Our target is a bacterial thioesterase: MPLVWGWCYNVYMTFEVINNPEFLRHSGFTQSEFKQLDALYLRAAAAKVLNYRSVECDFDEGVVSYTYHIAETQPPYLRFVISKTGPRTIMYELFQAKKGRIAKSGVFSRVVQRLQEEIEQLL

We start from this antibody Fv: VH: EVQLVQSGAEVKKPGESLKISCKGSGYRFTDYWIGWVRQMPGKGLEWMGIIYPWGSDARYSPSFQGQVTISADKSITTAYLQWSSLKASDTAMYYCARARFPSRITYWGQGTLVTVSS VL: DIVMTQTPLSSPVTLGQPASISCRSSQSLENEDGLSDLSWLQQRPGQPPRLLIYDSSNRRSGVPDRFSGSGAGTDFTLKISRVEAEDVGVYYCMQDSNNTYTFGGGTKVEIK

A model of the two together, with the target as the first chain:
Amino acid sequence: MPLVWGWCYNVYMTFEVINNPEFLRHSGFTQSEFKQLDALYLRAAAAKVLNYRSVECDFDEGVVSYTYHIAETQPPYLRFVISKTGPRTIMYELFQAKKGRIAKSGVFSRVVQRLQEEIEQLL
Amino acid sequence: EVQLVQSGAEVKKPGESLKISCKGSGYRFTDYWIGWVRQMPGKGLEWMGIIYPWGSDARYSPSFQGQVTISADKSITTAYLQWSSLKASDTAMYYCARARFPSRITYWGQGTLVTVSS
Amino acid sequence: DIVMTQTPLSSPVTLGQPASISCRSSQSLENEDGLSDLSWLQQRPGQPPRLLIYDSSNRRSGVPDRFSGSGAGTDFTLKISRVEAEDVGVYYCMQDSNNTYTFGGGTKVEIK
């Protein structure tokens, strides 16, 4: 069975890849973090404001991202990035297509709160 | 594998136009910023500007605003740096780099040497 | 704009001896969590730059542990604990606050 990290590097978009326990273990997401990001996507998709999501692992940069797109053929509208900055430390960043980086914190809830605010402005 | 491949070296005269290229491969081109960095002979690195290719939105350092044009063609996964009228002081090595914006420029092109002399 | 000042301009070092490079910013680079938006790049002769250190102290994967970064706010240091022949080159600090980049002037590390 191939490593989950190899799947992540190839930019997988399916629900099965997103919920794979080996993918989560190697990706840098916790299951709780991933579920929160995915729940925000599902809200935006139900409102038809963001209709595509992707997860990307970049081994060379040592980061994982969850991206929100208006449509599959469009570039990321919002990008939530998780990176390890030390053995026990993780950095979270949020990018918005027109504004650039709009949040950076070592506290997940601070960055996900900003993500929620950005999505709610679209609803 | 992520690669940034730049166009070949150029020898030009003052007043001529030039457009150099940076082709990205091994990743989804529209998902990342591409930056341009100048290095004059024997000198340090200077940030020129960046572009996020999906919107063709370029941002320039103040020193380069109005001096160059940064653009991208996402259909061929290529970013460009362009001068309308070259000066001898434009003689330099030019690098493109993929940035996750802003903190990590982990992939660099091989560089394009531009020589402008009469 | 944020000005980055590096010292020294040149650092001749005997093989196996330490090197220390300083970088000072005109404004604080510290974020809300006390981390600083500062990177260190290495440019070996004839090569493009490469990232060594990000967020002032985090080594990029694959960078030897003889490289260490420290500092916060406006004052930063890159240390090479034991200089090797392959460490010859120019080292740059770079800030990436406010969605822009600014490079320091560079420090040349050379043997002898």

Every structure and binding outcome here is a computer prediction, not a measurement.

The first candidate is HC W54E. (HC and LC mark the antibody's heavy and light chains, each numbered sequentially; unprefixed residues are the target's.) The short version: predicted binding is worse. The tryptophan rests against P75, and with glutamate no reliable pose emerges. A charged group is probably a poor partner for that nonpolar ring.

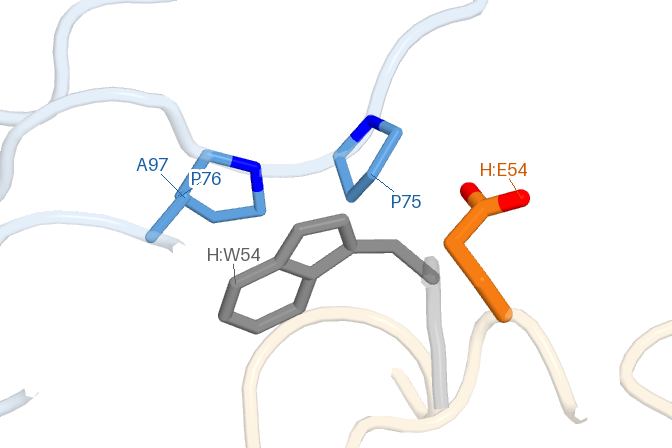
HC W54E beside P75 and P76, with the old side chain gray, the new one orange and target residues blue. Throughout, dashed lines are the polar contacts of just the one model drawn; the text counts only contacts that most of the models share.

For this binder, HC D31Q is predicted to be neutral. Glutamine removes a negative charge near E56 and packs against that residue, keeping the backbone hydrogen bond to R79. But it leaves P76 and the pose shifts, so gains and losses may cancel. The starting design remains the incumbent, our best so far.

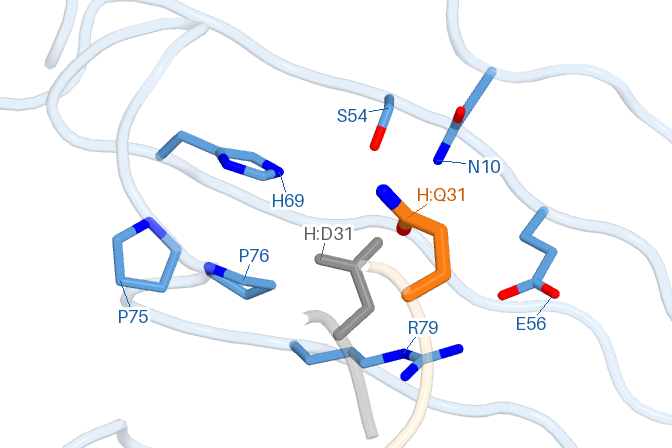
HC D31Q with E56, P76 and R79.

Should we make HC Y32R, recognition of the target is expected to deteriorate. Tyrosine both hydrogen-bonds to E56 and lies against it. Arginine might seem a natural partner for glutamate, yet it yields no convincing complex, suggesting that shape matters more here than charge.

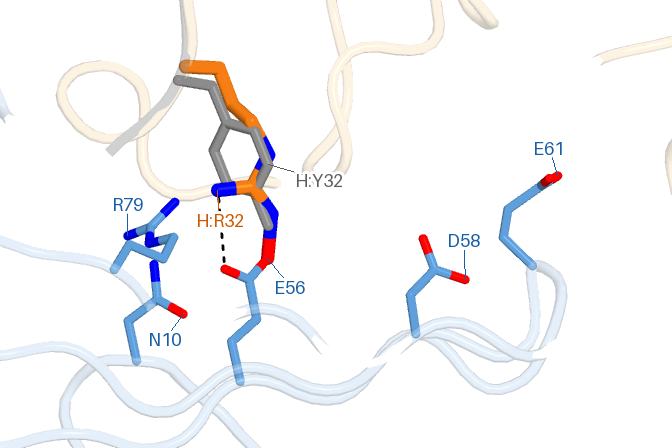
HC Y32R with E56, D58 and R79.

Where does HC G26W stand? Predicted affinity is level with the incumbent's. Glycine only grazes Y9, while tryptophan reaches M1. Chain ends are often mobile, so that contact may be worth little, and we keep the glycine.

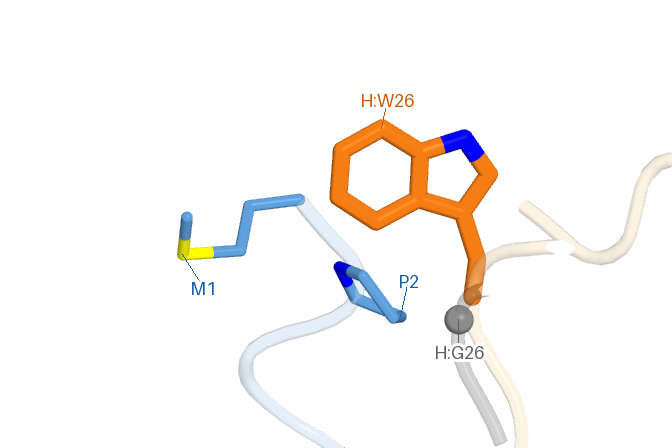
HC G26W near M1 and P2.

Now picture the HC W54Y candidate, which is modelled to associate about as readily as the incumbent. Tyrosine preserves the contact with P75, touches Q74 and hydrogen-bonds to the T73 backbone. Given what glutamate does here, an aromatic ring on P75 looks like the important feature. The tryptophan stays.

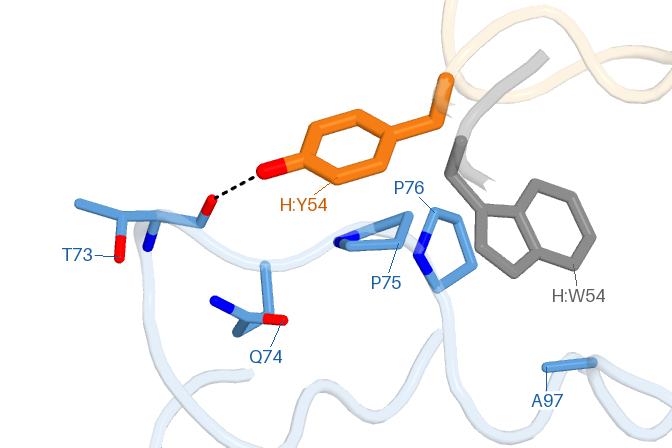
HC W54Y alongside T73, Q74 and P75.

When HC Y107E is introduced, predicted binding weakens. This CDR-H3 tyrosine hydrogen-bonds to D58 and D60. Glutamate would bring its own negative charge to those acids, a plausible reason why this candidate cannot be placed with confidence.

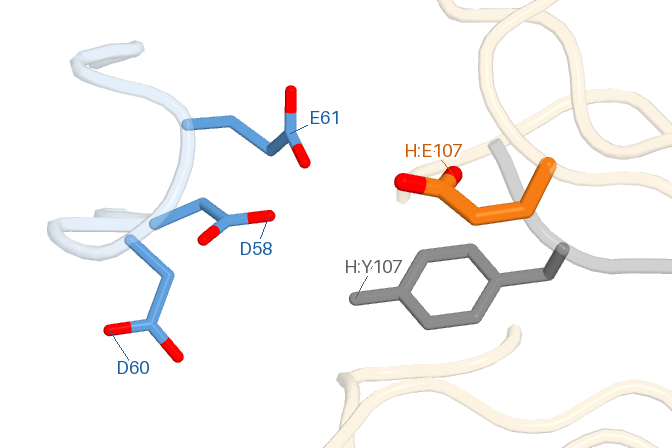
HC Y107E with D58, D60 and E61.

The short version for HC R104S: likely no change in predicted binding. Serine gives up arginine's hydrogen bonds to S83 and the E61 backbone, while LC N99 picks up contact with G100. Either those bonds contribute little in this setting or their loss is offset. We carry on with arginine.

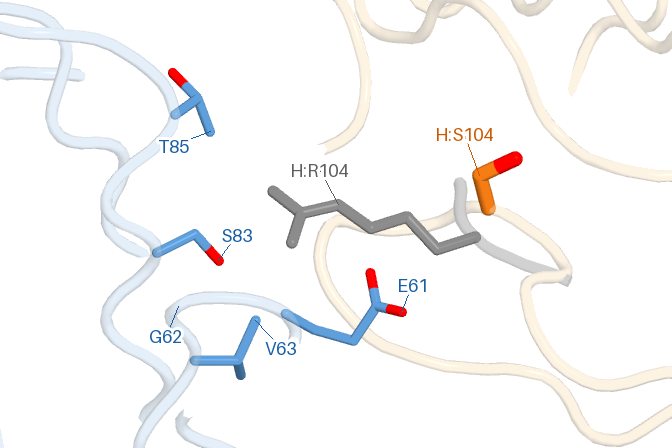
HC R104S near E61 and S83.

For this antibody, HC P102F helps computed binding. Proline brushes E93 and F95, and phenylalanine only skims R101, so direct contact doesn't explain it. Elsewhere, though, HC R104 gains a salt bridge to E61, LC D96 gains one to R101, and HC Y107 settles against D58. Replacing the rigid proline may let CDR-H3 seat its neighbours better. This candidate becomes the incumbent.

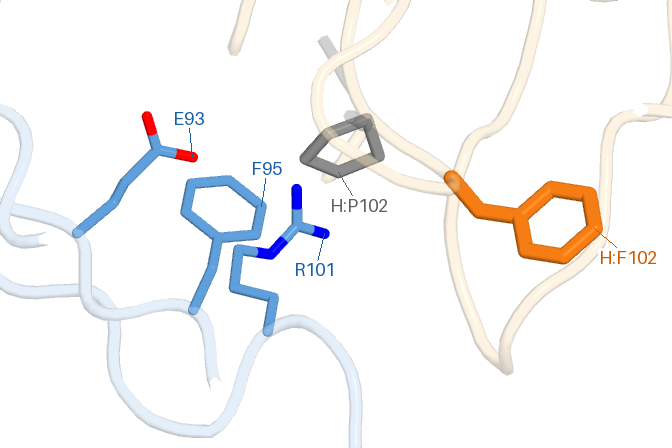
HC P102F with E93, F95 and R101.

Should we add HC Y32W, recognition is predicted to deteriorate sharply. In the incumbent, this tyrosine packs against E56 and R79 and hydrogen-bonds to E56. Tryptophan is bulkier, lacks the hydroxyl and, like arginine, gives no dependable pose. The site seems to need tyrosine's particular fit.

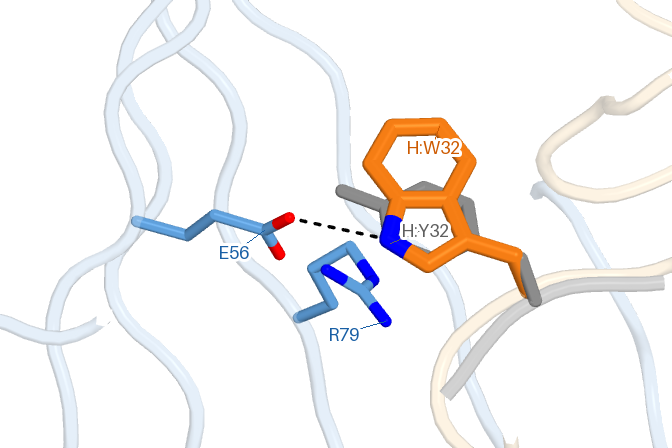
HC Y32W beside E56 and R79.

The verdict on HC Y52D: modelled affinity falls far below the incumbent's. The tyrosine lies on P75, whereas aspartate finds no lasting partner. The pose moves, separating HC R28 from the E72 backbone and HC D31 from P76. Again, aromatic cover on P75 appears to hold this side of the interface in place.

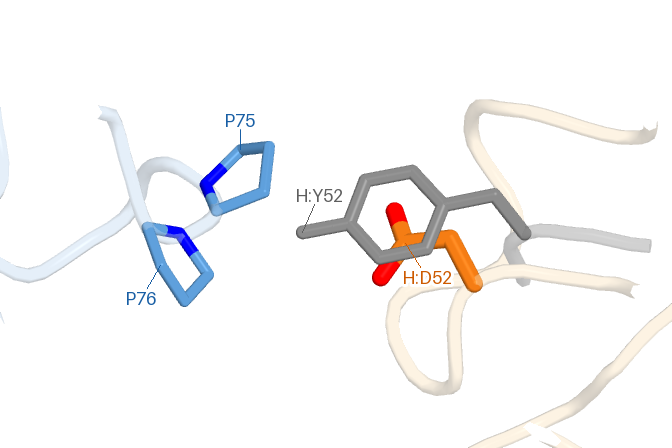
HC Y52D with P75 and P76.

Consider next HC D31S, which is expected to associate far less readily than the incumbent. Serine keeps the backbone bond to R79 and trades packing on P76 for a hydrogen bond to E56. As the pose shifts, HC Y32 loses its own bond to E56 and its contact with R79. Glutamine also leaves P76, at no apparent cost in the starting design, so the likelier problem is the disturbance of HC Y32.

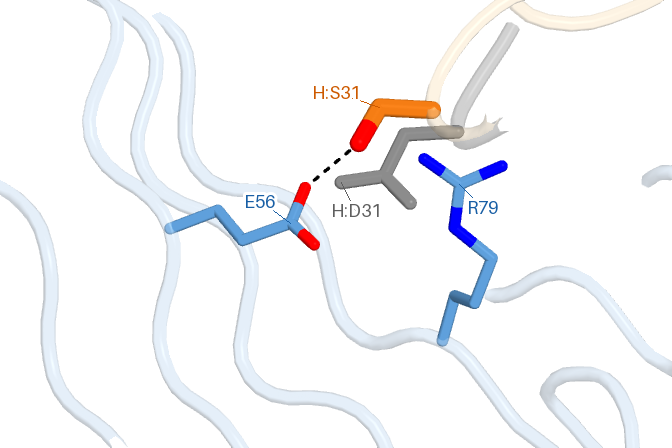
HC D31S with E56 and R79, the old binder laid onto the new pose.

When LC L35V goes into the incumbent, predicted binding improves. Leucine touches M91, K104 and S105; valine lets go of S105 but holds the others. Meanwhile LC N31 gains a hydrogen bond to the K104 backbone, and LC D33 packs against R110. Perhaps the shorter side chain lets CDR-L1 draw closer. We carry this substitution forward with HC P102F.

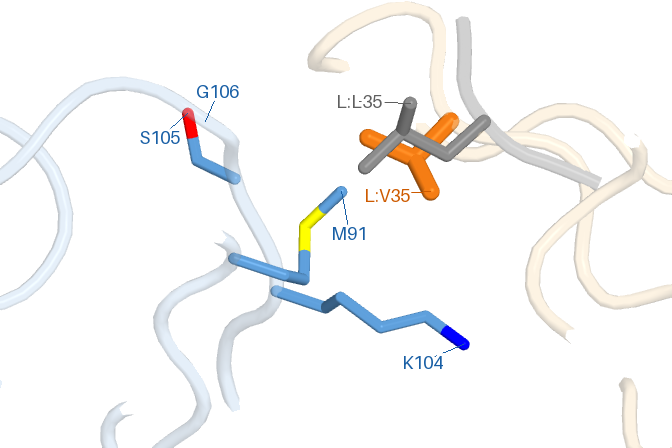
LC L35V with M91, K104 and S105.

HC R98H, in short: much worse predicted binding. Arginine forms salt bridges with D58 and E61, while histidine, shorter and mostly uncharged, makes no stable contact. The antibody shifts, and HC R100 loses its bridge to E61 as well. New contacts elsewhere don't compensate, which suggests that HC R98 anchors the loop on this acidic patch.

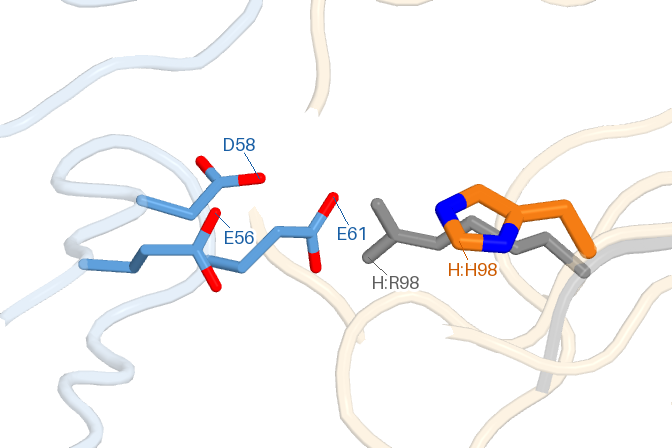
HC R98H with E56, D58 and E61.

For this binder, HC R28S hinders modelled binding. Arginine lies against Y12 and hydrogen-bonds to the backbones of E72 and Q74. Serine keeps none of this, presumably because it is too short to reach.

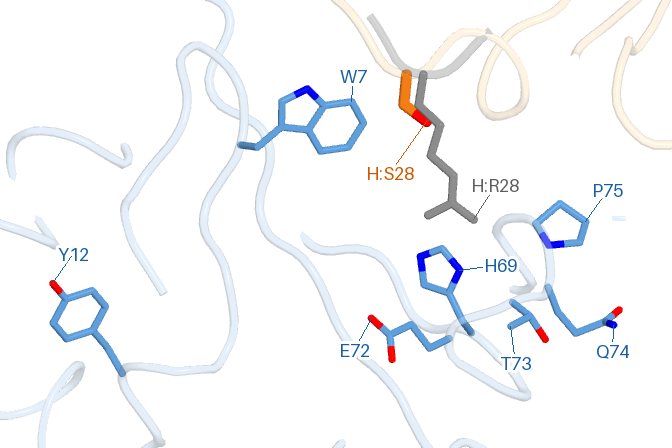
HC R28S near Y12, E72 and Q74.

Should HC Y107N be made, we expect recognition to deteriorate badly. Tyrosine now packs against D58 and hydrogen-bonds to it; asparagine merely grazes E61. The pose changes, and HC R28 and HC D31 lose contacts too. With glutamate also unfavorable here, polarity alone seems no replacement for the ring and its reach.

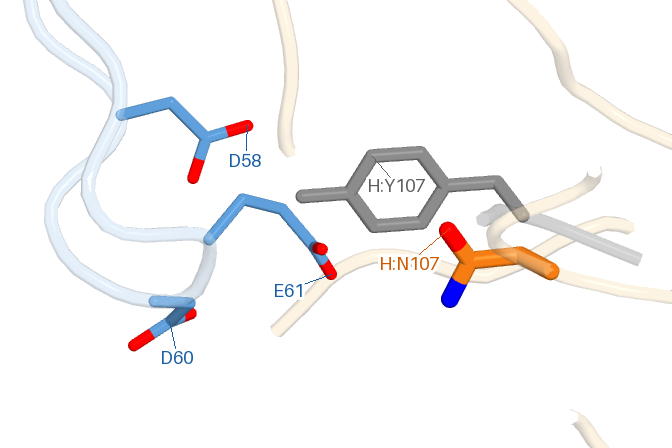
HC Y107N with D58, D60 and E61.

As for LC R60G, predicted affinity rises over the incumbent's. The arginine hardly meets the target's D60, and glycine has no steady contact at all. Its neighbour LC S61, however, now hydrogen-bonds to the D60 backbone and rests against E61. Less bulk or a more flexible backbone may allow that approach. We keep the substitution.

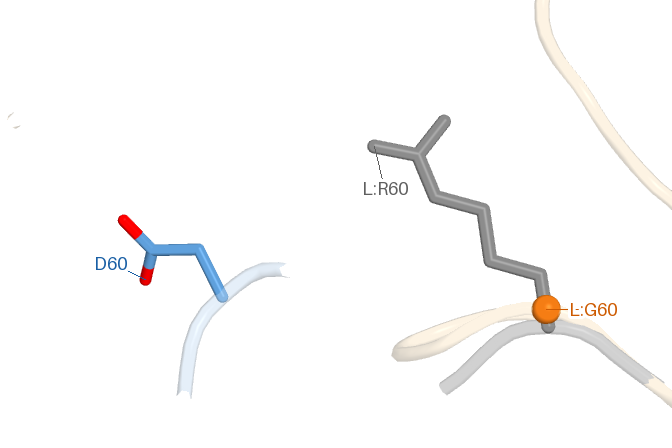
LC R60G beside the target's D60.

The best design overall therefore combines HC P102F, LC L35V and LC R60G, and is predicted to bind far better than the start, with a confidently modelled interface.

Here is its sequence: VH: EVQLVQSGAEVKKPGESLKISCKGSGYRFTDYWIGWVRQMPGKGLEWMGIIYPWGSDARYSPSFQGQVTISADKSITTAYLQWSSLKASDTAMYYCARARFFSRITYWGQGTLVTVSS VL: DIVMTQTPLSSPVTLGQPASISCRSSQSLENEDGVSDLSWLQQRPGQPPRLLIYDSSNRGSGVPDRFSGSGAGTDFTLKISRVEAEDVGVYYCMQDSNNTYTFGGGTKVEIK

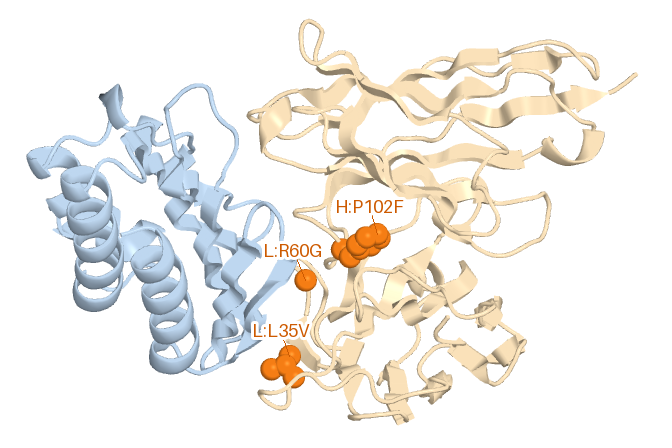
The whole final complex, with the target pale blue, the binder pale orange and the side chains that differ from the start as orange spheres.

So what does this target want? The predictions favor complementary charge in two regions. Acidic D58 and E61 take arginine at HC 98, with HC R100 and the seemingly more dispensable HC R104 also bridging to E61. Basic R101, K104 and R110 are met by aspartates at LC 33, 37, 55 and 96, though no candidate tests those.

They also favor tyrosine at HC 32 against E56 and at HC 107 against D58, aromatic rings at HC 52 and 54 over P75, and a long hydrogen-bond donor, arginine, at HC 28. Around these anchors they prefer phenylalanine at HC 102, valine at LC 35 and glycine at LC 60, apparently because other residues then engage better.

And they argue against putting acids in place of those aromatic anchors, shortening HC R28 or HC R98, placing serine at HC 31, or swapping HC Y32 for a larger side chain.